The surface this antibody covers is built mostly from helices and the loops between them, with aromatic and other nonpolar side chains set among threonines and a few charged groups. It belongs to a 3-hydroxybutyryl-CoA dehydrogenase from Gammaproteobacteria, and the sequence used here may be just one domain of that protein.

The target sequence: MYFLTSPLNAADLEKCAGIEYTADTMMTFHQMGSDVEKAKDTYAKLFKEKSEIFNKIVDEAKNSPVYADEKEAENAIENFKSKWKKYCLEHNID

The binder is an antibody Fv, with a heavy chain (HC) and a light chain (LC), and it starts as: VH: QVQLVQSGAEVKKPGASVKVSCKAFGYTFTKYYIHWVRQAPGQGLEWVGWILPFFDITNYAQKFQGRVTMTRDTSISTAYMELSRLRSDDTAVYYCARLEHLKLGFDIWGQGTMVTVSS VL: DIQMTQSPSSVSASVGDRVTIACRASESGDKVLNWYQQRPGKAPQLLIYARSRLQSGVPSRFSGSGSGTDFTLTINSLQPEDFATYYCQQFGNFRWTFGGGTKLEIK

In silico complex, binder last:
Amino acid sequence: MYFLTSPLNAADLEKCAGIEYTADTMMTFHQMGSDVEKAKDTYAKLFKEKSEIFNKIVDEAKNSPVYADEKEAENAIENFKSKWKKYCLEHNID
Amino acid sequence: QVQLVQSGAEVKKPGASVKVSCKAFGYTFTKYYIHWVRQAPGQGLEWVGWILPFFDITNYAQKFQGRVTMTRDTSISTAYMELSRLRSDDTAVYYCARLEHLKLGFDIWGQGTMVTVSS
Amino acid sequence: DIQMTQSPSSVSASVGDRVTIACRASESGDKVLNWYQQRPGKAPQLLIYARSRLQSGVPSRFSGSGSGTDFTLTINSLQPEDFATYYCQQFGNFRWTFGGGTKLEIK
């Protein structure tokens, strides 16, 4: 009902915001030298509620290259964020 | 203008609780961690913990575990810190600060809230 | 938790002087080592992030360096507005820790 005939609405645009934010955050911490596996403990409430997809995000971030160059690190973060947002939208997950 | 505005000074007795608020302006509140930092009179900065408003996830310094609770109300872009079982050595200015996540630094600070615990 | 030892606790200096402030972490943390400036009665302000990067609006007379567990803040050619307290900050295991502070006083 709320989505009749509109190409996009606020709910559609927000569906993947959590996935996008998590991907951004985990890759950022990874590029800054953090052990992102420990995020599972620190973010336990989140991982308890949405554990499968967020575990995949952490695992992929953890296994990505860490760049010494700041610009390359920023590109890696942006690419990772965009990839997971696209994945979320294509698979209609939350 | 991006800013954090905190609630006013509080005077409490030992054993009471205090709840300090921190209202965000000029940016997307839910997208940034809010940190709490305190400073006893004449002393240094002490990190208390953080909340991520989007997910309502918290992480507290070990010293405060069990006594501090951080919450938020996203409808009014406001974060809260509640400290219970107050002692005289909890007397401090309490700051909220925003974490800028690409720098991993606290780039915006509230004006501070003085909490006085007097016997 | 990472513990931060900052030295000296205070230093007296004159306008035009060069000052170096040290910060030592109890263990090697992430790349994140920040410096903050706090003027009396004011909230702290971010000065340096990622060990050596200047925050927007910070004069080039400020510089940060170091790696591992040993870090320094250097202020070249002190100005009157630089007399304040300086704090280092380390990040590790999703927690933040401040150094004890260094008060920079006018001589």
């Amino acid at each position: 009902m709320y989505f009749l005939t509109s190409p996009l609405n606020a709910a559609d645009l927000e569906k993947c915001a959590g996935i996008e934010y998590t991907a951004d955050t985990m890759m950022t911490f990874h590029q800054m030298g953090s052990d992102v596996e420990k995020a599972k403990d620190t973010y336990a409430k989140l991982f308890k509620e949405k554990s499968e997809i967020f575990n995949k995000i952490v695992d992929e971030a953890k296994n990505s290259p860490v760049y010494a160059d700041e610009k390359e690190a920023e590109n890696a973060i942006e690419n990772f964020k965009s990839k997971w947002k696209k994945y979320c939208l294509e698979h209609n997950i939350d | 203008q991006v800013q954090l505005v905190q609630s006013g000074a509080e005077v409490k007795k030992p054993g009471a609780s205090v709840k300090v608020s921190c209202k965000a302006f000029g940016y997307t509140f839910t997208k940034y961690y809010i940190h709490w930092v305190r400073q006893a009179p004449g002393q240094g900065l002490e990190w208390v913990g953080w909340i991520l408003p989007f997910f309502d996830i918290t992480n507290y310094a070990q010293k405060f575990q069990g006594r501090v609770t951080m919450t938020r109300d996203t409808s009014i872009s406001t974060a809260y810190m509640e400290l219970s079982r107050l002692r005289s050595d909890d007397t401090a200015v309490y700051y909220c600060a925003r974490l800028e996540h690409l720098k991993l630094g606290f780039d915006i600070w509230g004006q501070g809230t003085m909490v006085t615990v007097s016997s | 938790d990472i513990q931060m030892t900052q030295s000296p606790s205070s230093v007296s200096a004159s306008v035009g002087d060069r000052v170096t402030i040290a910060c030592r972490a109890s263990e090697s943390g992430d790349k994140v080592l920040n410096w903050y400036q706090q003027r009396p009665g004011k909230a702290p302000q971010l000065l340096i992030y990622a060990r050596s990067r200047l925050q927007s609006g910070v004069p080039s007379r400020f510089s940060g360096s170091g790696s591992g567990t040993d870090f320094t803040l250097t202020i070249n050619s002190l100005q009157p507005e630089d007399f304040a307290t300086y704090y280092c900050q380390q990040f590790g295991n999703f927690r933040w820790t401040f150094g004890g502070g260094t008060k920079l006083e006018i001589k």

Every structure and binding effect here is a model prediction, so experiments might tell a different story. Residues are numbered sequentially along each chain, with no antibody numbering scheme, and those without an HC or LC label belong to the target. Each candidate adds one mutation to the best design so far.

The first candidate changes LC valine 32 to glutamate, in CDR-L1, and the model finds it less likely to bind. Both side chains rest against the target's Met32. The contact survives, but a charged carboxylate is probably a poorer neighbor for a greasy methionine than valine is. The valine stays.

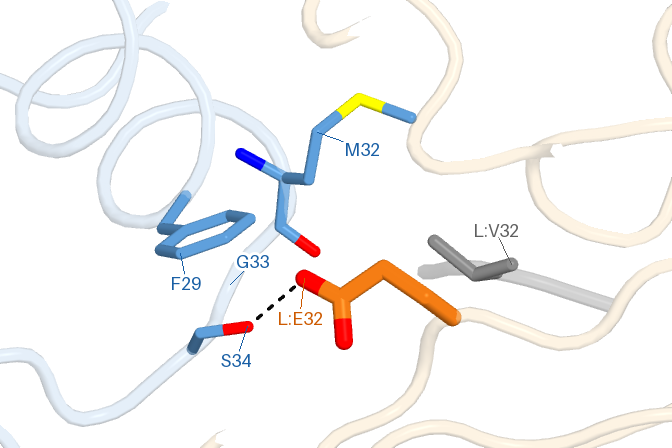
LC valine 32 (gray) to glutamate (orange), with the target's Phe29, Met32, Gly33 and Ser34 in blue. These views use one predicted model apiece and draw its polar contacts as dashes; the text counts only contacts that most of the models share.

Mutating LC tyrosine 49 to asparagine, in the framework, leaves the predicted chance of binding about where it was. Neither residue keeps a steady hold on the target, so removing the ring has little to disturb at the interface. The mutation is not carried forward.

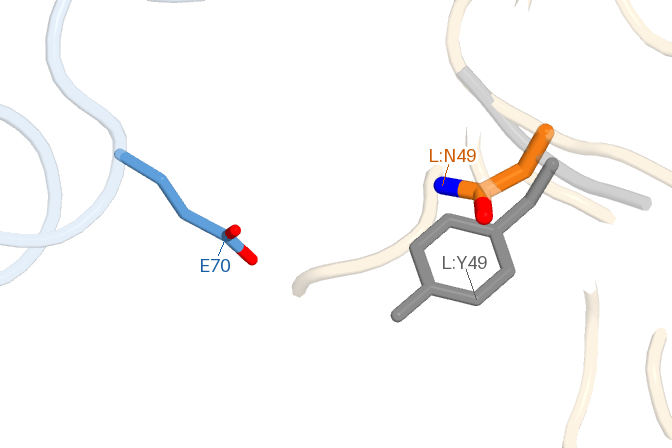
LC tyrosine 49 to asparagine, shown with the target's Glu70.

Next comes LC phenylalanine 94 to aspartate, in CDR-L3, which by the model makes binding less likely. The phenylalanine lies against Phe29, Lys38, Ala39, Thr42 and Tyr43, while aspartate reaches only Thr42, and the binder shifts on the target. A short, charged side chain apparently cannot fill a space suited to a broad nonpolar ring, and the phenylalanine remains.

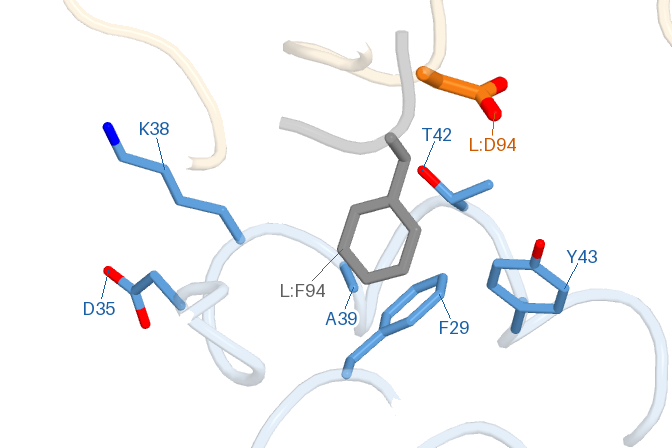
LC phenylalanine 94 to aspartate, among the target's Phe29, Lys38, Ala39, Thr42 and Tyr43.

With LC aspartate 30 to glycine, in CDR-L1, the model sees a design about as likely to bind as before. Aspartate sits against Gly33 and Ser34 and hydrogen bonds to the serine, whereas glycine only grazes Met32 and Gly33. LC Phe91 picks up contact with Ser34, which may offset the loss. The starting sequence is still the best design so far.

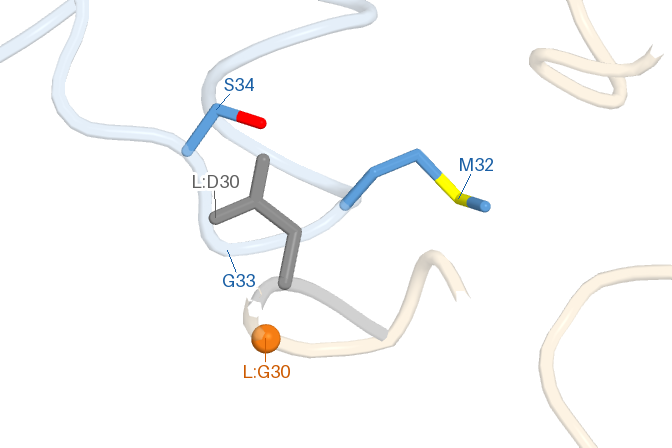
LC aspartate 30 to glycine, beside the target's Met32, Gly33 and Ser34.

In CDR-H3, HC histidine 101 to asparagine gives a candidate that is more likely to bind, by the model. Histidine leans on Asp24 and hydrogen bonds to it, while the smaller asparagine settles against Thr28 and Phe29. HC Leu102 also meets Thr28, and HC Phe54 and HC Phe55 gain contact with Tyr21, although CDR-L1 loosens around Met32 and Gly33. Closer heavy-chain packing seems to outweigh the lost hydrogen bonds. This becomes the best design so far.

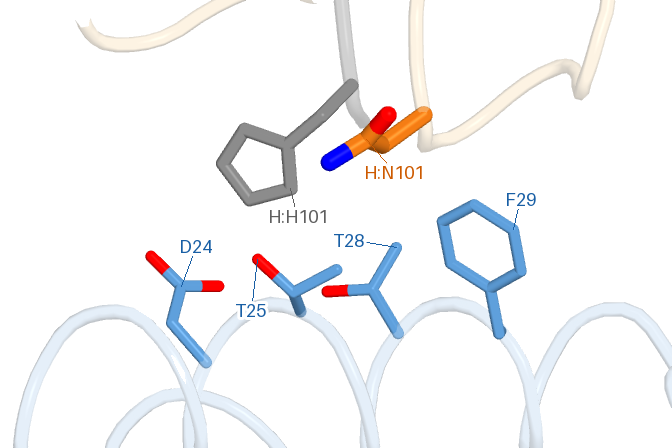
HC histidine 101 to asparagine, with the target's Asp24, Thr25, Thr28 and Phe29.

One position along, HC leucine 102 to arginine makes no real difference to the modelled likelihood of binding. Leucine touches Thr28, whereas arginine lies along Ile77 and forms salt bridges with Asp24, Glu74 and Glu78. Those look attractive, but charged groups must shed water to pair up, and HC Asn101 loses its contact with Phe29. The gains and costs may simply cancel, and leucine is retained.

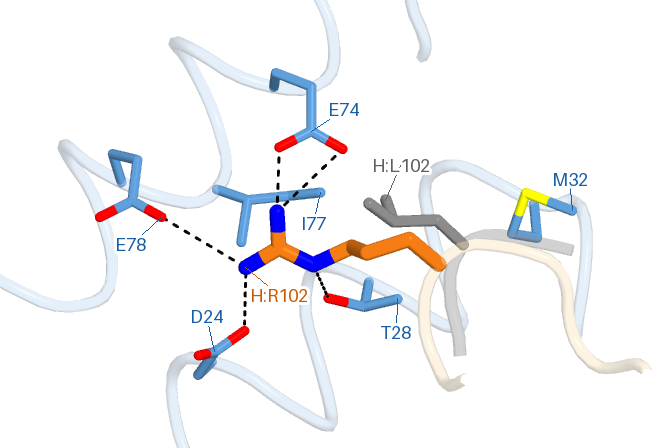
HC leucine 102 to arginine, with the target's Asp24, Thr28, Glu74, Ile77 and Glu78.

Changing HC leucine 52 to tyrosine, in CDR-H2, lowers the predicted chance of binding. Either side chain touches Tyr21, but with tyrosine in place, HC Lys31 loses its backbone hydrogen bond to that residue and HC Phe55 loses contact with it too. The larger ring plausibly crowds its neighbors away from Tyr21. The mutation is dropped.

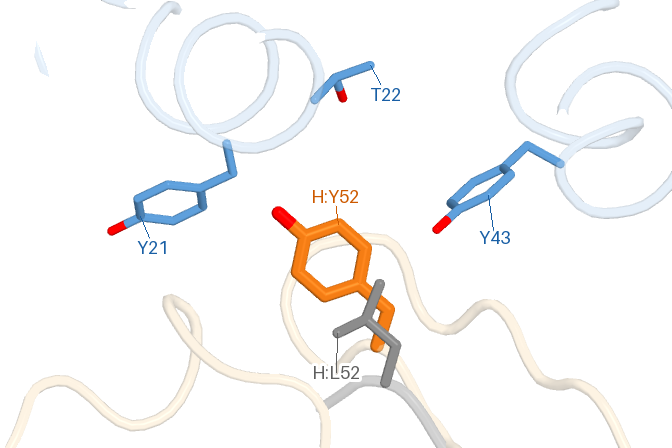
HC leucine 52 to tyrosine, near the target's Tyr21, Thr22 and Tyr43.

The candidate carrying LC phenylalanine 91 to tryptophan, in CDR-L3, is less likely to bind, according to the model. Tryptophan keeps the same partners, Phe29 and Ser34, and the losses appear in the other chain. HC Asn101 comes away from Phe29, HC Leu102 from Thr28 and HC Phe54 from Tyr21. Extra bulk here may keep the heavy chain from seating closely, and the candidate is set aside.

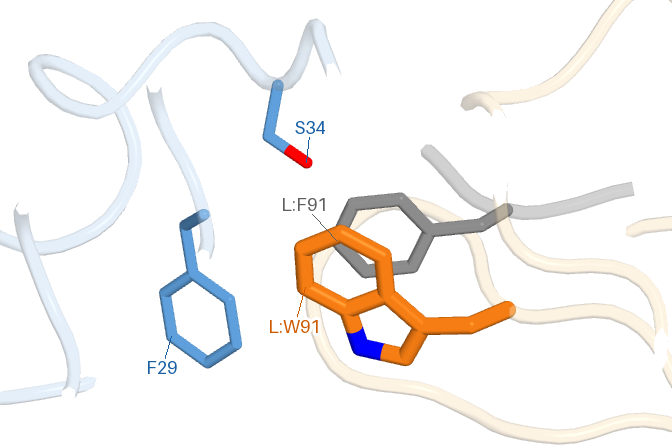
LC phenylalanine 91 to tryptophan, next to the target's Phe29 and Ser34.

HC threonine 30 to isoleucine, in CDR-H1, raises the modelled likelihood of binding. Threonine only brushes Tyr21, and isoleucine has no lasting contact with the target. Meanwhile HC Phe55 parts from Phe47 and HC Ile57 from Leu46, so the contacts do not explain the gain. The isoleucine joins HC Asn101 in the best design so far.

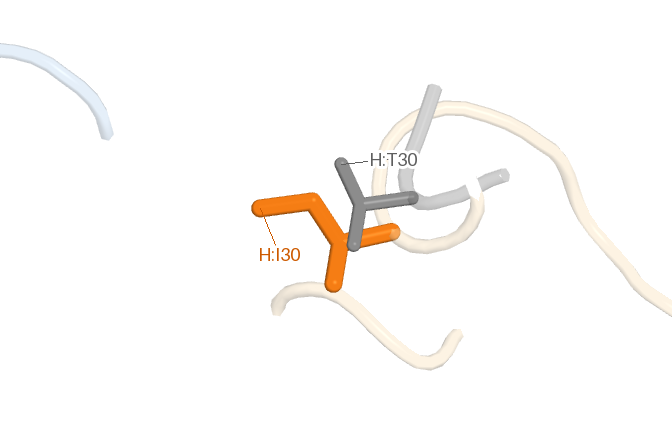
HC threonine 30 to isoleucine, with no target residue near enough to draw.

Back in CDR-H2, HC phenylalanine 55 to isoleucine leaves the design far less likely to bind, by the model. The ring spans Gly18, Tyr21 and Leu46, while isoleucine touches only Phe47, and CDR-H3 loses contacts with Thr28 and Phe29. A flat ring can lie close over a helix where glycine leaves room, something a shorter, branched side chain probably cannot copy. Phenylalanine keeps its place.

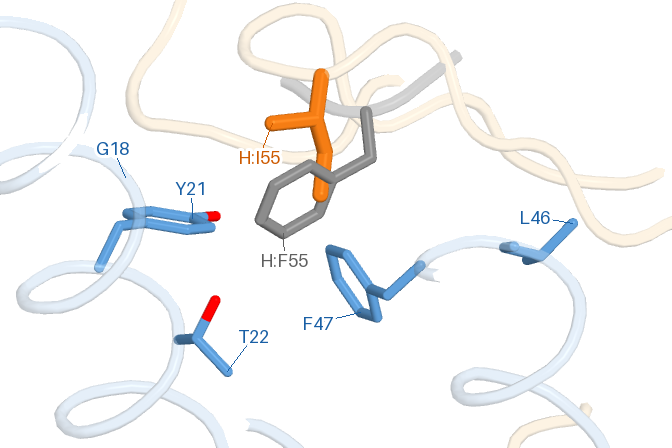
HC phenylalanine 55 to isoleucine, with the target's Gly18, Tyr21, Leu46 and Phe47.

Next door, HC phenylalanine 54 to tyrosine is predicted to leave binding about equally likely. The ring still rests on Gly18 and Tyr21, and its packing against Ala17 gives way to a hydrogen bond with that residue's backbone. The site appears to accept an added hydroxyl without rewarding it, so the mutation is not adopted.

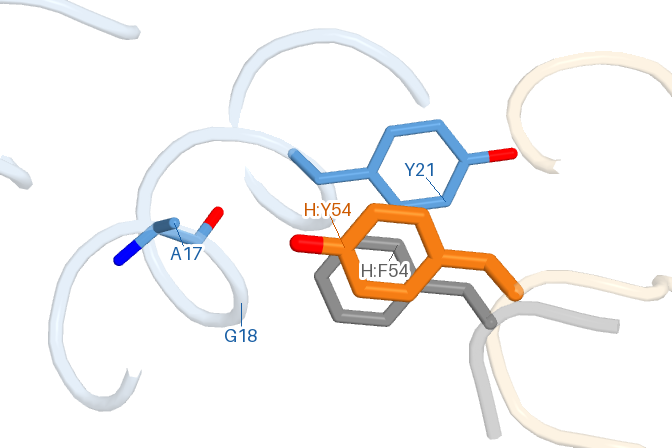
HC phenylalanine 54 to tyrosine, alongside the target's Ala17, Gly18 and Tyr21.

For HC lysine 103 to tryptophan, in CDR-H3, the modelled chance of binding falls sharply. Lysine hardly reaches Met32, whereas tryptophan presses against both Met32 and Glu70. Yet HC Asn101 loses Phe29 and HC Leu102 loses Thr28, as they did with tryptophan at LC position 91. The big ring seems to win its own contacts at the expense of the loop's fit. The lysine stays.

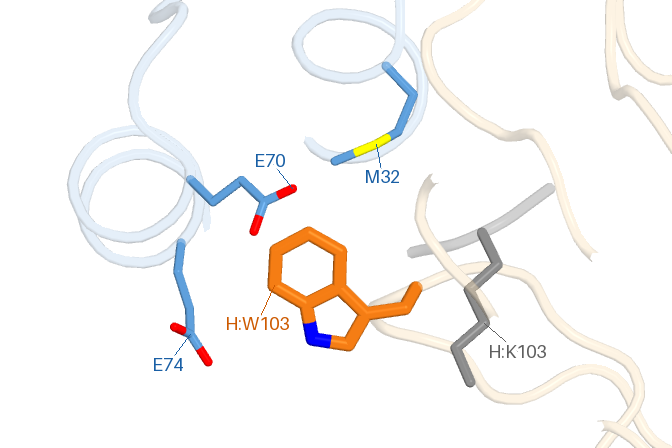
HC lysine 103 to tryptophan, with the target's Met32, Glu70 and Glu74.

Another candidate changes HC leucine 52 to asparagine, and the model rates it about as likely to bind as the best design so far. Leucine's nonpolar contact with Tyr21 becomes a hydrogen bond to the same residue. Taken with the earlier tyrosine, this suggests that size matters more than polarity at this CDR-H2 position. With nothing gained, leucine remains.

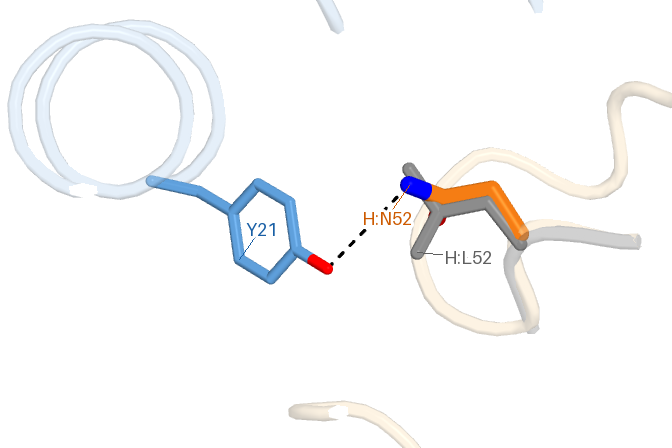
HC leucine 52 to asparagine beside the target's Tyr21, with the earlier binder overlaid on the new pose.

LC phenylalanine 91 to glutamate, in CDR-L3, makes binding more likely, by the model. The ring's packing on Phe29 and Ser34 is replaced by a hydrogen bond to Ser34, whose hydroxyl is a natural partner for a carboxylate. Across the interface, HC Phe54 leaves Gly18 and meets Leu8, HC Phe55 forms a backbone hydrogen bond with Ala10, and HC Trp50 trades Thr42 for Leu46. Given how tryptophan fared here, a slimmer, polar residue may let the whole binder settle better. This is the new best design so far.

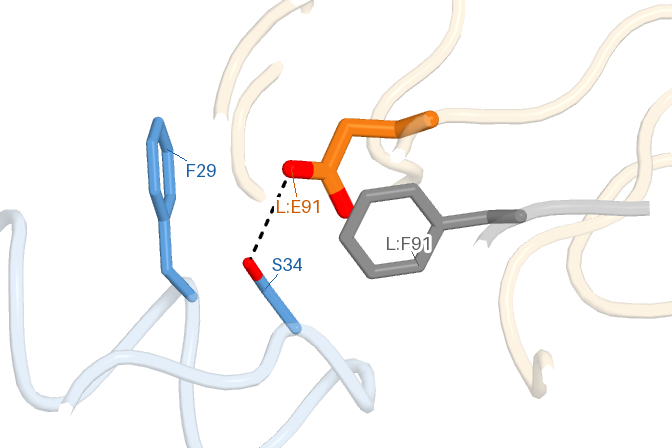
LC phenylalanine 91 to glutamate, with the target's Phe29 and Ser34.

On this new background, HC phenylalanine 55 to isoleucine comes up again, and the predicted likelihood of binding goes down. By now the ring touches Leu8, Asn9, Leu13, Gly18, Tyr21 and Phe47. Isoleucine holds on to Leu8, Asn9 and Leu13 but loses the helical residues and the backbone bond to Ala10. Phenylalanine seems to have the reach to bridge loop and helices, and it is kept.

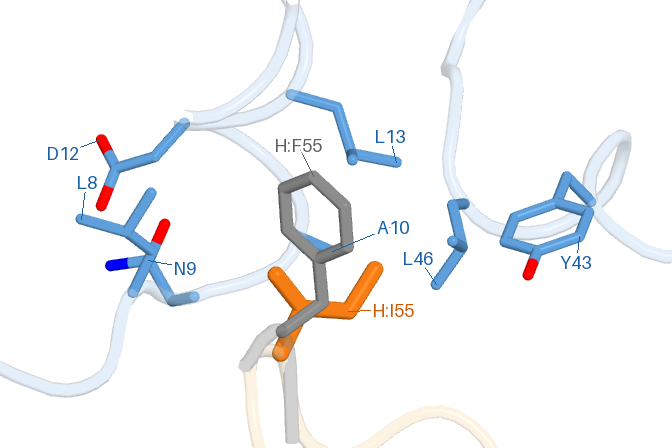
HC phenylalanine 55 to isoleucine, with the target's Leu8, Asn9, Ala10 and Leu13.

After HC tyrosine 33 to valine, in CDR-H1, the design is far less likely to bind, in the model's estimate. Tyrosine sets its ring against Phe29 and hydrogen bonds to Tyr43. Valine has neither the ring nor the hydroxyl, which is a plausible cause, but the model cannot place this candidate on the target reliably, so its contacts are unknown. The tyrosine is retained.

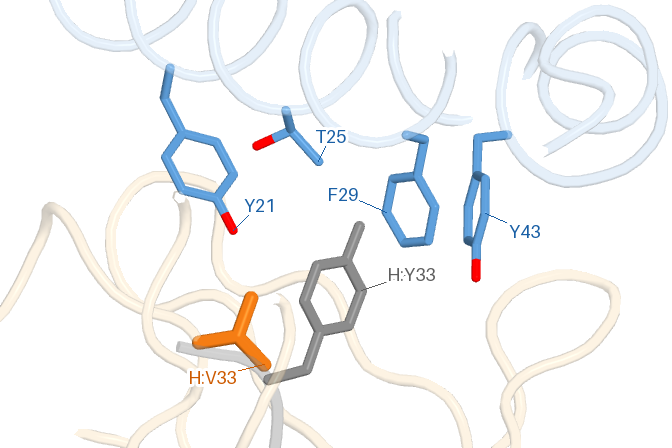
HC tyrosine 33 to valine, with the target's Tyr21, Thr25, Phe29 and Tyr43.

Swapping LC lysine 31 to threonine, in CDR-L1, scarcely moves the computed chance of binding. Lysine rests against Gly33 and forms no salt bridge, and threonine just skims Met32 and Gly33. The long, charged side chain seems to contribute little, and the best design so far is unchanged.

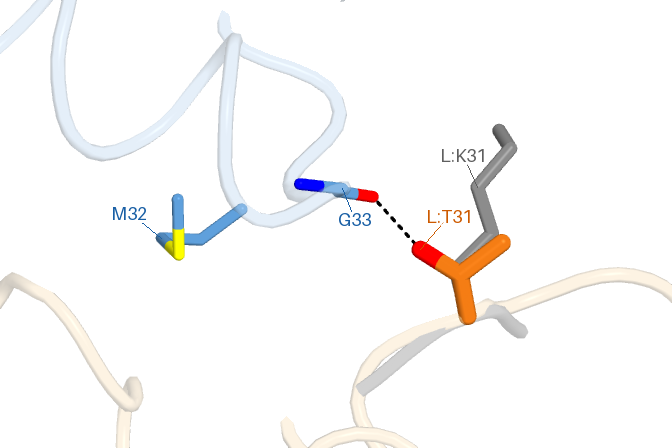
LC lysine 31 to threonine, near the target's Met32 and Gly33.

HC leucine 104 to glutamate, in CDR-H3, produces a candidate the model considers much less likely to bind. Leucine nestles against Phe29 and Met32, while glutamate finds no stable partner, and light-chain contacts with Gly33 and Ala68 disappear too. Burying a charge against these nonpolar side chains would be costly, which probably explains the result. The mutation is left behind.

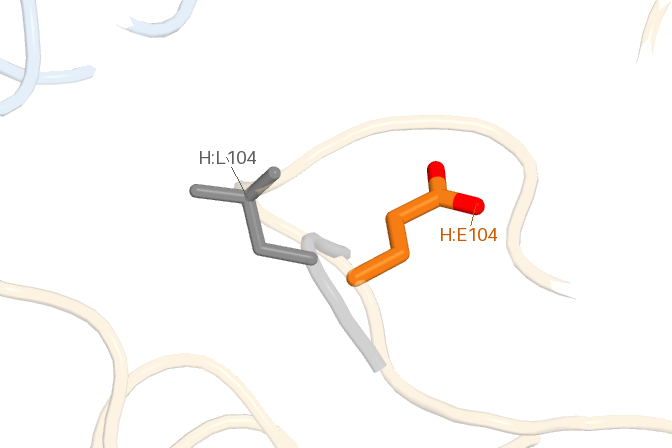
HC leucine 104 to glutamate, with the earlier binder overlaid on the new pose and no target residue close enough to show.

The best design overall combines HC histidine 101 to asparagine, HC threonine 30 to isoleucine and LC phenylalanine 91 to glutamate. By the model, it is far more likely to bind than the starting antibody, and its interface is predicted with confidence.

Its sequence: VH: QVQLVQSGAEVKKPGASVKVSCKAFGYTFIKYYIHWVRQAPGQGLEWVGWILPFFDITNYAQKFQGRVTMTRDTSISTAYMELSRLRSDDTAVYYCARLENLKLGFDIWGQGTMVTVSS VL: DIQMTQSPSSVSASVGDRVTIACRASESGDKVLNWYQQRPGKAPQLLIYARSRLQSGVPSRFSGSGSGTDFTLTINSLQPEDFATYYCQQEGNFRWTFGGGTKLEIK

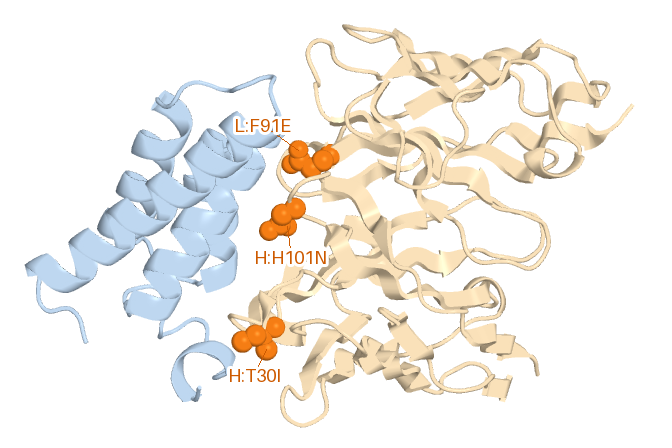
The whole final complex, with the target in pale blue, the binder in pale orange and the side chains that differ from the start as orange spheres.

Against this target, the predictions favor aromatic and nonpolar side chains at the heart of the interface. HC Tyr33 and LC Phe94 bring rings to the patch around Phe29 and Tyr43, HC Leu104 covers Phe29 and Met32, and HC Phe55 stretches from the Leu8 loop to Tyr21 and Phe47. Every replacement tried at these positions, whether smaller or charged, lowers the predicted chance of binding.

Around that core, the model prefers side chains that leave their neighbors room: a compact asparagine at HC position 101 against Thr28 and Phe29, and a glutamate at LC position 91 to hydrogen bond with Ser34. HC position 52 takes leucine or asparagine, and HC position 54 takes phenylalanine or tyrosine. Isoleucine is favored at HC position 30 for no reason visible in the contacts, while LC positions 30, 31 and 49 tolerate the mutations tried.

The predictions argue against putting a negative charge at LC position 32 or 94 or HC position 104, where it faces Met32 or Phe29. They also discourage added bulk at HC positions 52 and 103 and LC position 91, where larger rings come with lost contacts elsewhere. Even new salt bridges from HC position 102 bring no predicted gain, so an added contact is best judged by what happens to the packing around it, especially on Tyr21, Thr28 and Phe29.